# Minibinder substitutions against a DUF3805 domain-containing protein from Flaviflexus

Target sequence: MKRERTLWQGTLGNGHSLVVTKSFGWILDGDTKVKEWAWVNYASGTWEGEEGLFTAQAIADDVEDLHLQFPTESDLSIGLVLSDRIESSIVYQETAAVGEAGWVRVFVRRNPDGTMFTQSLGFNVDAVDRAELERIVLELETSVREAVGMPIG

Starting binder sequence: MTLNEIFQAFRAALSAADDAEEVERARERFAADYEEWRRANGGGRYKLTVTPYIRRGETHYRVSKERLN

The predicted pose of the binder on its target:
């Protein structure tokens, strides 16, 4: 993989360094890389500015949720930079309402190597019949693949 | 500028940035615009909740605000 330029670098609340590139983030303790991730593996980020906490829900298999603790009252723009990295991989998406107040969303995203793939995310779907939920996801997945020219099957 | 316009301008600048210097300039512009907005809107502190969403292939922000003082 090509080395990417650093877009932003800062210090976390525990003194570790955070490095942000277009496709990746990592944490350094001195010279030691202690954590590394691809932005494409996360759904959305939330910034709690007074607390300095950035969180992102993992959407890919075997990936832990992201929790980045910055100093308290850290600048709002930090959260926006991080959120932008997560959203930058999304090529297309569609959303369908389900149940009383839930929804399902299917994304088309691009990996750092340029390959595209689909991901699904549900909100408030626990009460929805599983077979119906699976059908809706398949319909959305088919639709987004057609929209961007990916293989259907 | 409205708050939404300030956030959309920041997103556009981030999207165009290719290195750390450009990102930092975008952050500086955002900080200046936000401080100006804050002064024009009572000078108080705000809790901001920012939710990104995609529209027509572009990232947009839905911003909600709560006055803290």
């Amino acid at each position: 993989m090509k080395r990417e330029r650093t877009l932003w670098q800062g210090t976390l609340g525990n003194g570790h360094s955070l490095v942000v590139t277009k496709s990746f983030g990592w944490i350094l303790d001195g010279d030691t890389k202690v954590k590394e991730w691809a932005w494409v593996n996360y759904a959305s980020g939330t910034w709690e500015g007074e607390e300095g906490l950035f969180t992102a829900q993992a959407i890919a298999d075997d990936v832990e949720d992201l929790h980045l603790q910055f100093p308290t009252e850290s600048d709002l723009s930090i959260g926006l930079v991080l959120s932008d990295r997560i959203e930058s991989s999304i090529v297309y998406q569609e959303t369908a309402a389900v149940g009383e107040a839930g929804w399902v969303r299917v994304f088309v995203r691009r990996n750092p190597d340029g390959t595209m793939f689909t991901q699904s995310l549900g909100f408030n779907v626990d009460a929805v019949d599983r077979a119906e939920l699976e059908r809706i996801v398949l319909e959305l997945e088919t639709s987004v693949r057609e929209a961007v020219g990916m293989p259907i099957g | 500028m409205t708050l939404n316009e300030i956030f959309q301008a920041f997103r556009a600048a981030l999207s165009a940035a290719d290195d750390a210097e450009e990102v930092e300039r975008a952050r500086e512009r955002f900080a200046a615009d936000y401080e100006e907005w804050r002064r024009a809107n009572g000078g108080g502190r705000y809790k901001l909740t920012v939710t990104p969403y995609i529209r027509r292939g572009e990232t947009h922000y839905r911003v909600s605000k709560e006055r803290l003082n």

All structures and binding effects described here were computed, and none was measured.

Candidate 1. When p.Phe10Asn, p.Arg11Ser and p.Arg27Phe were applied to the starting binder, predicted binding dropped sharply. In the binder's first helix, Phe10 had packed against target Ser77 and Leu80, and Arg11 had formed a salt bridge with target Asp84. Arg27, in the second helix, had paired with target Asp75, hydrogen-bonded to Ser77 and rested on Trp8 and Val81. No reliable complex emerged, and the loss could not be assigned to any one substitution.

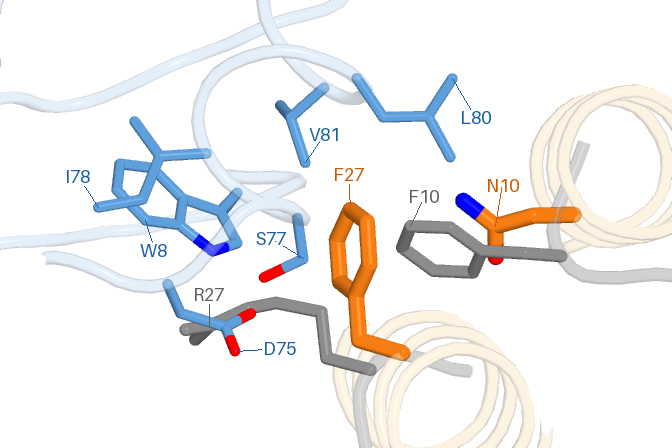
Binder p.Arg27Phe and p.Phe10Asn near target Trp8, Asp75, Ser77 and Leu80, with old side chains in gray, new ones in orange and target residues in blue. Each close-up shows one of several predicted models, with close polar atoms joined by dashes; the text goes by what most predictions agree on, which may be fewer bonds.

Candidate 2. The substitution p.Glu35Ala appeared to have essentially no effect on predicted binding. Neither glutamate nor alanine at this second-helix position kept a steady contact with the target, and the parent was retained.

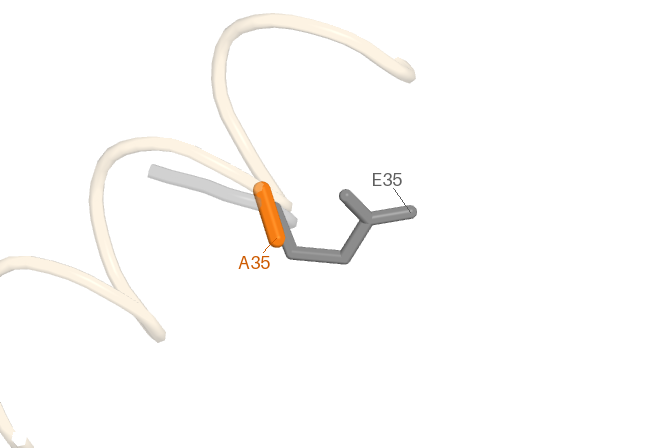
Binder p.Glu35Ala, with no target residue near enough to draw.

Candidate 3. With p.Leu14Tyr, p.Arg27Lys and p.Tyr61His introduced, predicted affinity fell steeply. Binder Leu14, in the first helix, had packed against target Val81 and Asp84, while Tyr61, in the second strand, had only grazed target Leu80, Ser83 and Asp84. Lysine kept the charge of Arg27 but lacked its broad hydrogen-bonding group, and tyrosine added bulk at position 14. Either could have mattered, but the binder could not be placed with confidence.

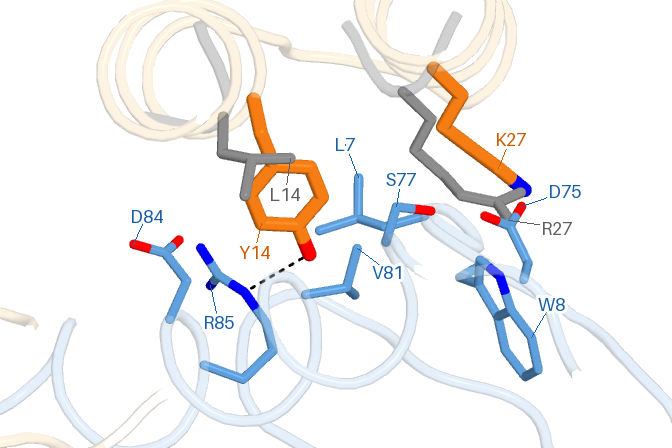
Binder p.Leu14Tyr and p.Arg27Lys near target Asp75, Ser77, Val81 and Asp84.

Candidate 4. With p.Asn4Asp, p.Gln8Asn and p.Lys65Pro in place, the target was predicted to be engaged better than by the parent. Binder positions 4 and 8 (first helix) and 65 (second strand) had no steady target contact before or after. Elsewhere, binder Tyr61 gained a hydrogen bond to target Glu87, suggesting an indirect effect whose source was not isolated. This candidate became the parent.

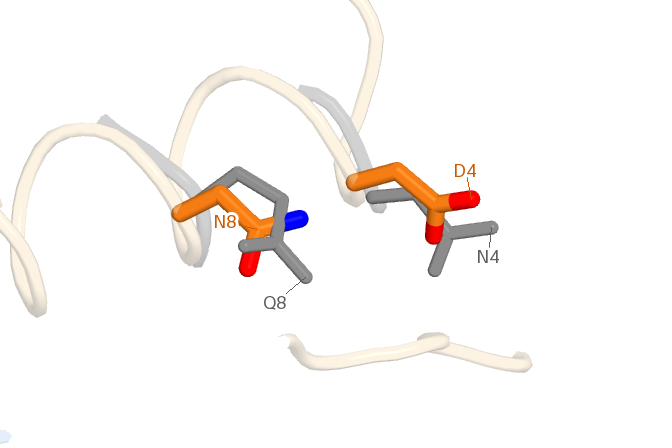
Binder p.Asn4Asp and p.Gln8Asn, with no target residue within drawing range.

Candidate 5. The substitution p.Glu24Val probably impaired binding, according to the prediction. Binder Glu24, in the second helix, had brushed target Trp8, whereas valine made no steady contact. So faint a contact explained little, though valine's poor fit to helices may have contributed.

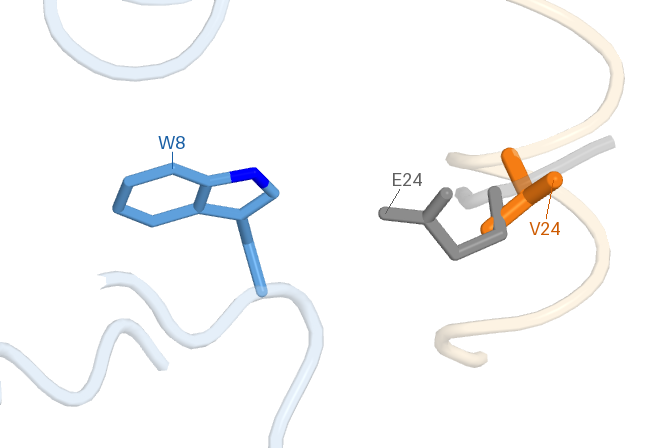
Binder p.Glu24Val beside target Trp8.

Candidate 6. When p.Leu14Tyr, p.Asp18Glu and p.Thr59Arg were applied, computed binding went down by a wide margin. Binder Asp18, in the loop between the helices, had formed a salt bridge with target Lys22, and Thr59, in the second strand, had packed against target Glu87. As in candidate 3, no dependable pose was found, which cast suspicion on the shared Tyr14 without isolating it.

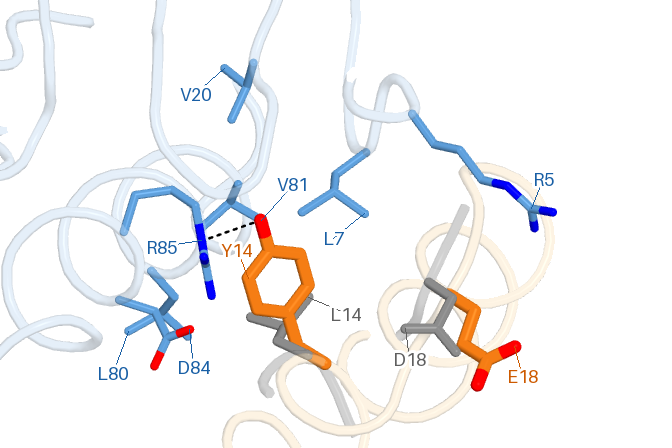
Binder p.Leu14Tyr and p.Asp18Glu near target Arg5, Leu7, Val81 and Asp84.

Candidate 7. On its own, p.Phe10Trp appeared to impair predicted binding severely. Binder Phe10 had lain against Ser77 and Leu80 on the target helix, and with tryptophan the complex could not be modelled reliably. Both side chains are aromatic, so the site probably lacked room for the larger ring system.

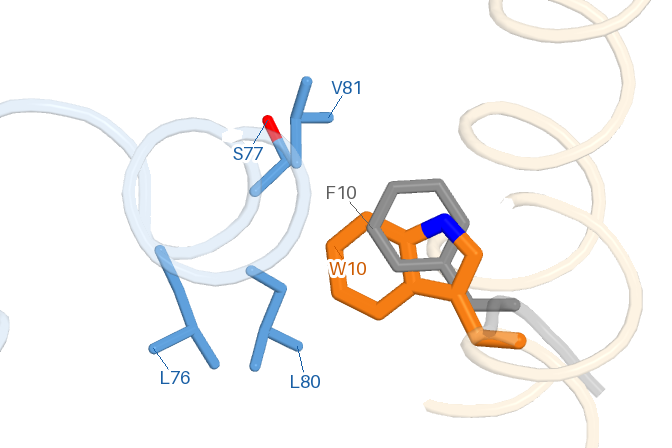
Binder p.Phe10Trp facing target Leu76, Ser77, Leu80 and Val81.

Candidate 8. With p.Leu14Arg, p.Pro52Arg and p.Tyr61Leu introduced, modelled affinity fell far below the parent's. Binder Pro52, in the first strand, had lightly touched target Glu87, while Tyr61 had hydrogen-bonded to that residue and packed on target Leu80. Leucine could not supply the hydrogen bond, and Arg14 put a charge where leucine had met target Val81. No trustworthy pose was available to separate these effects.

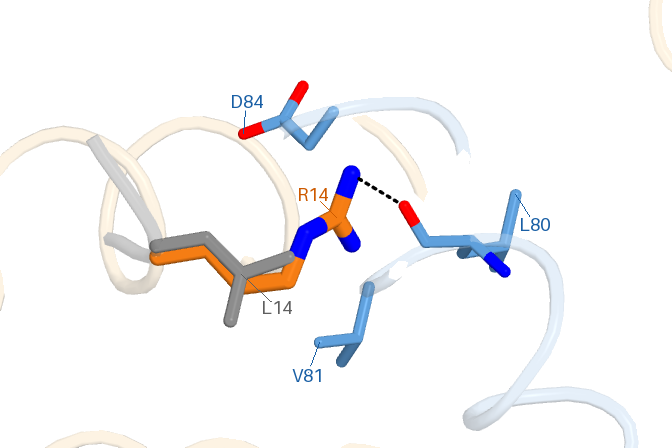
Binder p.Leu14Arg near target Leu80, Val81 and Asp84.

Candidate 9. With p.Leu14Glu in place, the target was predicted to be engaged far worse than by the parent. The binder again had no well-defined placement. Glutamate would have brought a negative charge next to target Asp84 and given up nonpolar packing on Val81. Together with the tyrosine and arginine candidates, this suggested that position 14 needed a moderately sized hydrophobic side chain.

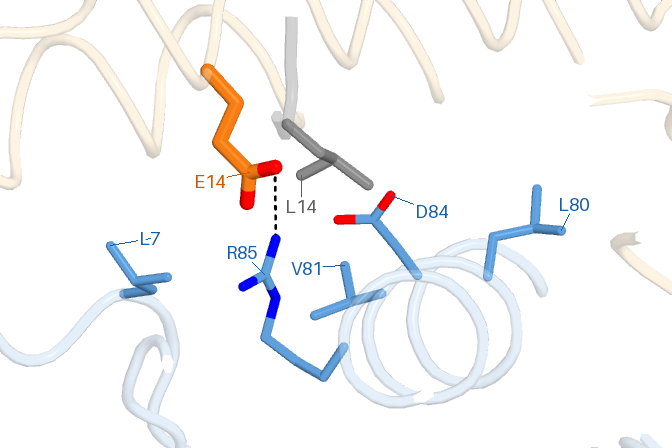
Binder p.Leu14Glu near target Leu80, Val81, Asp84 and Arg85.

Candidate 10. Together, p.Glu24Arg, p.Glu35Ala and p.Val50Ile probably weakened binding, as modelled. In the binder's first strand, Val50 had skimmed target Leu80, and isoleucine also reached Leu76, though only faintly. Ala35 made no steady contact and had been neutral in candidate 2. Arg24, like valine earlier, lost the light touch on target Trp8, making position 24 a plausible but unproven cause.

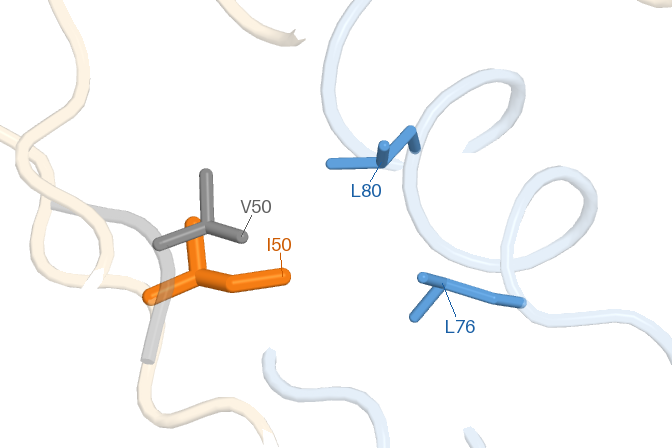
Binder p.Val50Ile beside target Leu76 and Leu80.

Candidate 11. When p.Phe10Tyr, p.Ser15Val and p.Pro52Asn were applied, expected binding dropped greatly. Binder Tyr10 kept the packing on target Ser77 and Leu80 and added a hydrogen bond to the Ser77 backbone. In the first helix, Ser15 had grazed target Asp84 and Arg85, and valine grazed only Asp84. Binder Asn52 hydrogen-bonded to target Glu87, but Thr59 lost its packing there and Tyr61 its hydrogen bond. The new bonds evidently did not compensate, and no single cause stood out.

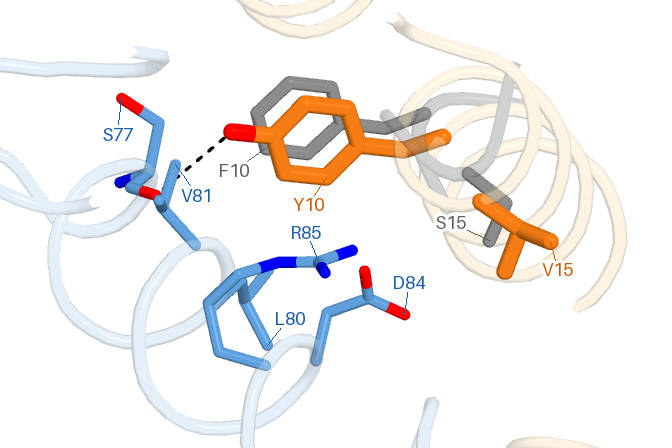
Binder p.Phe10Tyr and p.Ser15Val near target Ser77, Leu80, Asp84 and Arg85.

Candidate 12. The combination of p.Leu14Lys, p.Arg45His and p.Tyr61Lys appeared to damage predicted binding badly. Binder Arg45, in a loop, had formed a salt bridge with target Glu50, which the mostly neutral histidine was unlikely to keep. The lysines replaced side chains that had packed on target Val81 and Leu80. No credible pose resulted, consistent with a need for nonpolar contact there, though no substitution was isolated.

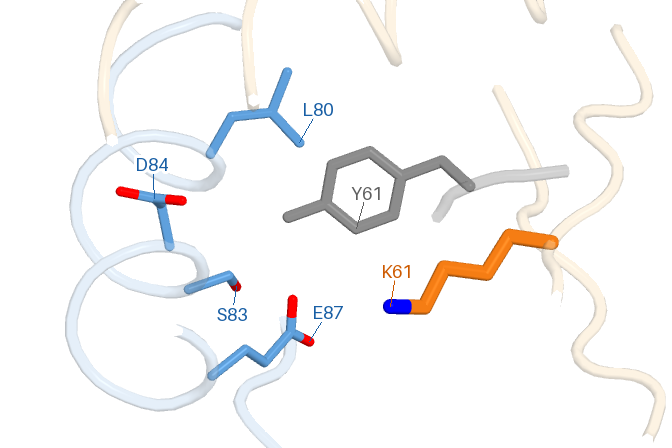
Binder p.Tyr61Lys, laid onto the parent's pose, near target Leu80, Ser83, Asp84 and Glu87.

Candidate 13. With p.Arg27Asn, p.Tyr34Met and p.Thr59Tyr introduced, predicted affinity fell. Short, uncharged binder Asn27 lost the salt bridge to target Asp75 and the hydrogen bond to Ser77, and only skimmed Trp8, Ser77 and Val81. Binder Tyr59 kept contact with target Glu87, added packing on Asp84 and Ser88, and hydrogen-bonded to Asp84. Position 34, in the second helix, had no steady contact either way. Losing the arginine plausibly outweighed the tyrosine's gains.

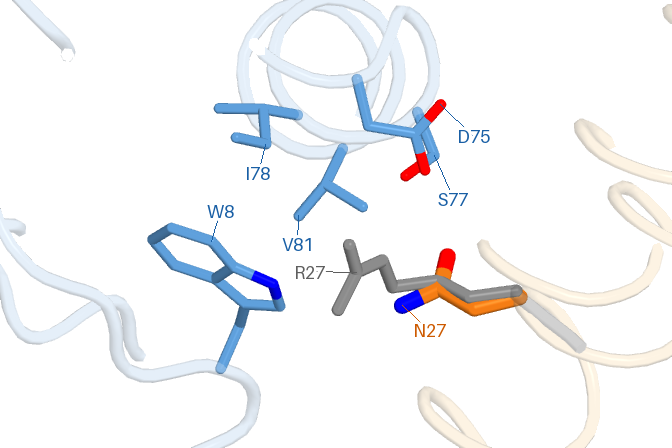
Binder p.Arg27Asn near target Trp8, Asp75, Ser77 and Val81.

Candidate 14. With p.Ser15Arg, p.Phe30Tyr and p.Tyr34Lys in place, the target was predicted to be engaged about as well as by the parent, which was kept. Binder Arg15 paired with target Asp84 and packed on Ser88, but approached the like-charged Arg85. In the second helix, Tyr30 kept phenylalanine's packing on target Ser77 and Leu80 but not Leu76, and Lys34 stayed clear of the target.

Elsewhere, binder Arg11 gained a salt bridge to target Glu87, Val23 reached Val81, and Gly57 made a backbone hydrogen bond with Gln93. Binder Arg27, Thr59 and Tyr61 lost their packing on target Trp8, Glu87 and Leu80, respectively. Gains and losses seemed to cancel.

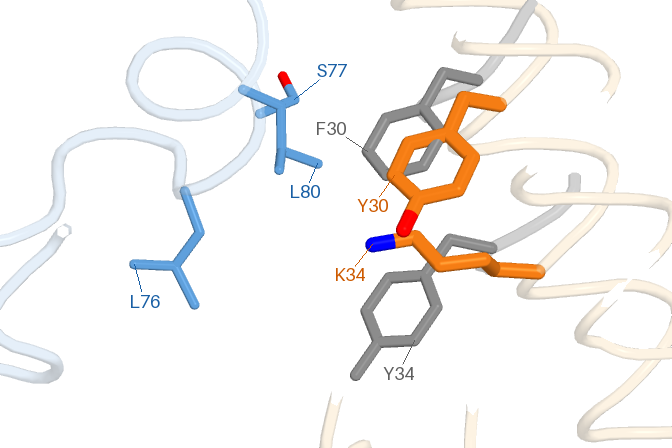
Binder p.Phe30Tyr and p.Tyr34Lys, shown with target Leu76, Ser77 and Leu80.

Candidate 15. The substitution p.Ala17Tyr probably impaired binding heavily, going by the prediction. Binder Ala17, in the loop between the helices, had just touched target Leu7 and Lys22, while tyrosine found no steady contact. The salt bridge from binder Asp18 to target Lys22 disappeared, and Thr59 replaced Tyr61 in hydrogen-bonding to target Glu87. The bulky ring may have disturbed the loop.

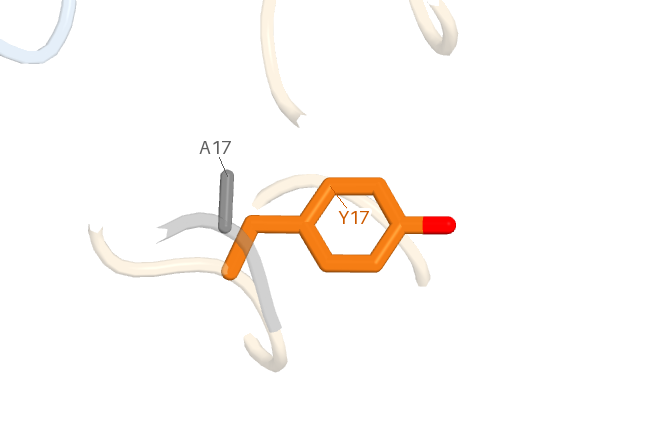
Binder p.Ala17Tyr, with no target residue close enough to show.

Candidate 16. When p.Asp19Arg was applied, predicted binding stayed roughly flat, and the parent was retained. In the same binder loop, Asp19 had brushed target Arg5, Thr6 and Leu7, and arginine brushed Arg5 and Leu7. Binder Ala20 lost its backbone hydrogen bond to target Thr6, while Val23 gained packing on Trp8. The position was probably peripheral enough to accept either charge.

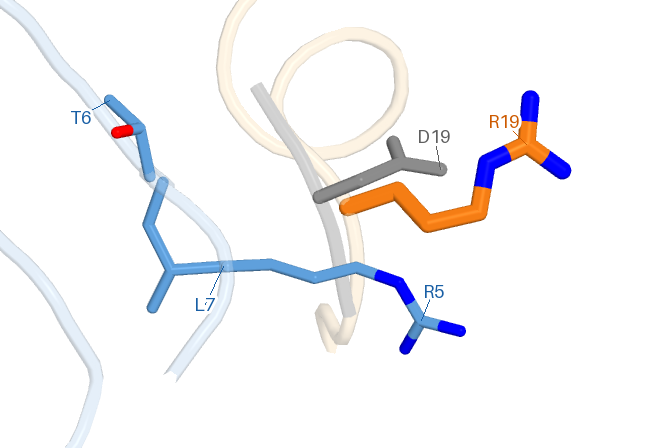
Binder p.Asp19Arg beside target Arg5, Thr6 and Leu7.

Candidate 17. The substitution p.Phe7Glu appeared to reduce computed binding drastically. Binder Phe7, in the first helix, had packed on target Leu76 and Leu80, but glutamate reached only Leu80, and the pose shifted. Binder Asp18 lost its salt bridge to target Lys22, Ala20 its backbone bond to Thr6, and Tyr61 its packing on Leu80. New contacts with target Trp8, Gly49 and Glu73 did not make up for this. The leucine patch probably could not accommodate a charge in place of the ring.

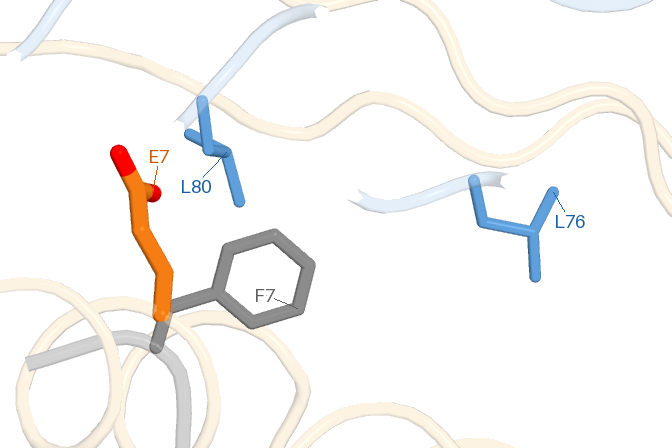
Binder p.Phe7Glu facing target Leu76 and Leu80.

Candidate 18. With p.Arg11Lys introduced, predicted affinity rose. In the parent, binder Arg11 had made only marginal contact with target Asp84, whereas lysine packed against it and formed salt bridges with both Asp84 and Glu87. Binder Ile54, in the first strand, gained packing on target Val91 and Tyr92, and Tyr61 on Glu87. The compact charged tip of lysine probably fitted better between the acidic side chains, and the substitution was kept.

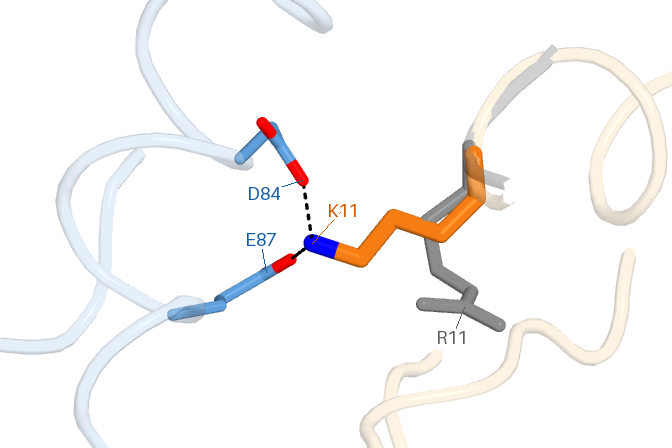
Binder p.Arg11Lys with target Asp84 and Glu87.

Candidate 18 was the best design overall, carrying p.Asn4Asp, p.Gln8Asn, p.Arg11Lys and p.Lys65Pro. It was predicted to bind far better than the starting binder, with a confidently modelled interface.

Final binder sequence: MTLDEIFNAFKAALSAADDAEEVERARERFAADYEEWRRANGGGRYKLTVTPYIRRGETHYRVSPERLN

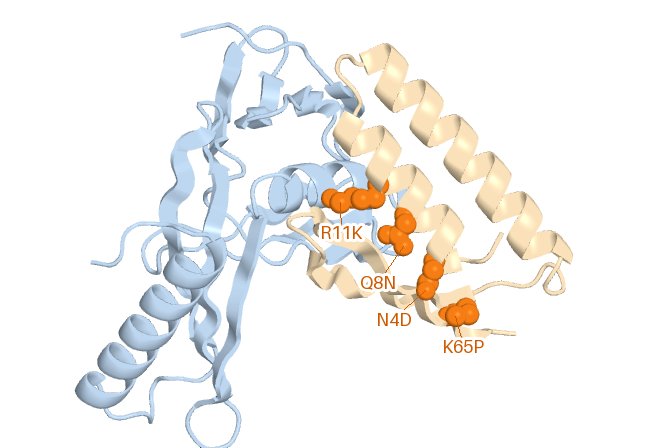
The final complex, with the target in pale blue, the binder in pale orange and side chains that differ from the start as orange spheres.

The predictions favored nonpolar cover for the target helix around Leu76, Ser77, Leu80 and Val81, supplied by binder Phe7, Phe10, Leu14 and Phe30. Around this core they favored complementary charges: binder Lys11 for target Asp84 and Glu87, Arg27 for Asp75, and Asp18 for Lys22. Binder Tyr61 suited target Leu80 and Glu87 by combining a ring with a hydrogen-bonding hydroxyl, although it and Arg27 were only ever replaced alongside other residues. At the edges, small or aliphatic binder residues (Ala20, Val23 and Ile54) met target Thr6 to Trp8 and Val91 to Gln93.

The predictions disfavored glutamate at binder positions 7 and 14, extra bulk at 10 and 17, and, less strongly, replacing Glu24. Positions 19 and 35 tolerated the substitutions tried, and added hydrogen bonds were no guarantee of a better design when established contacts were lost.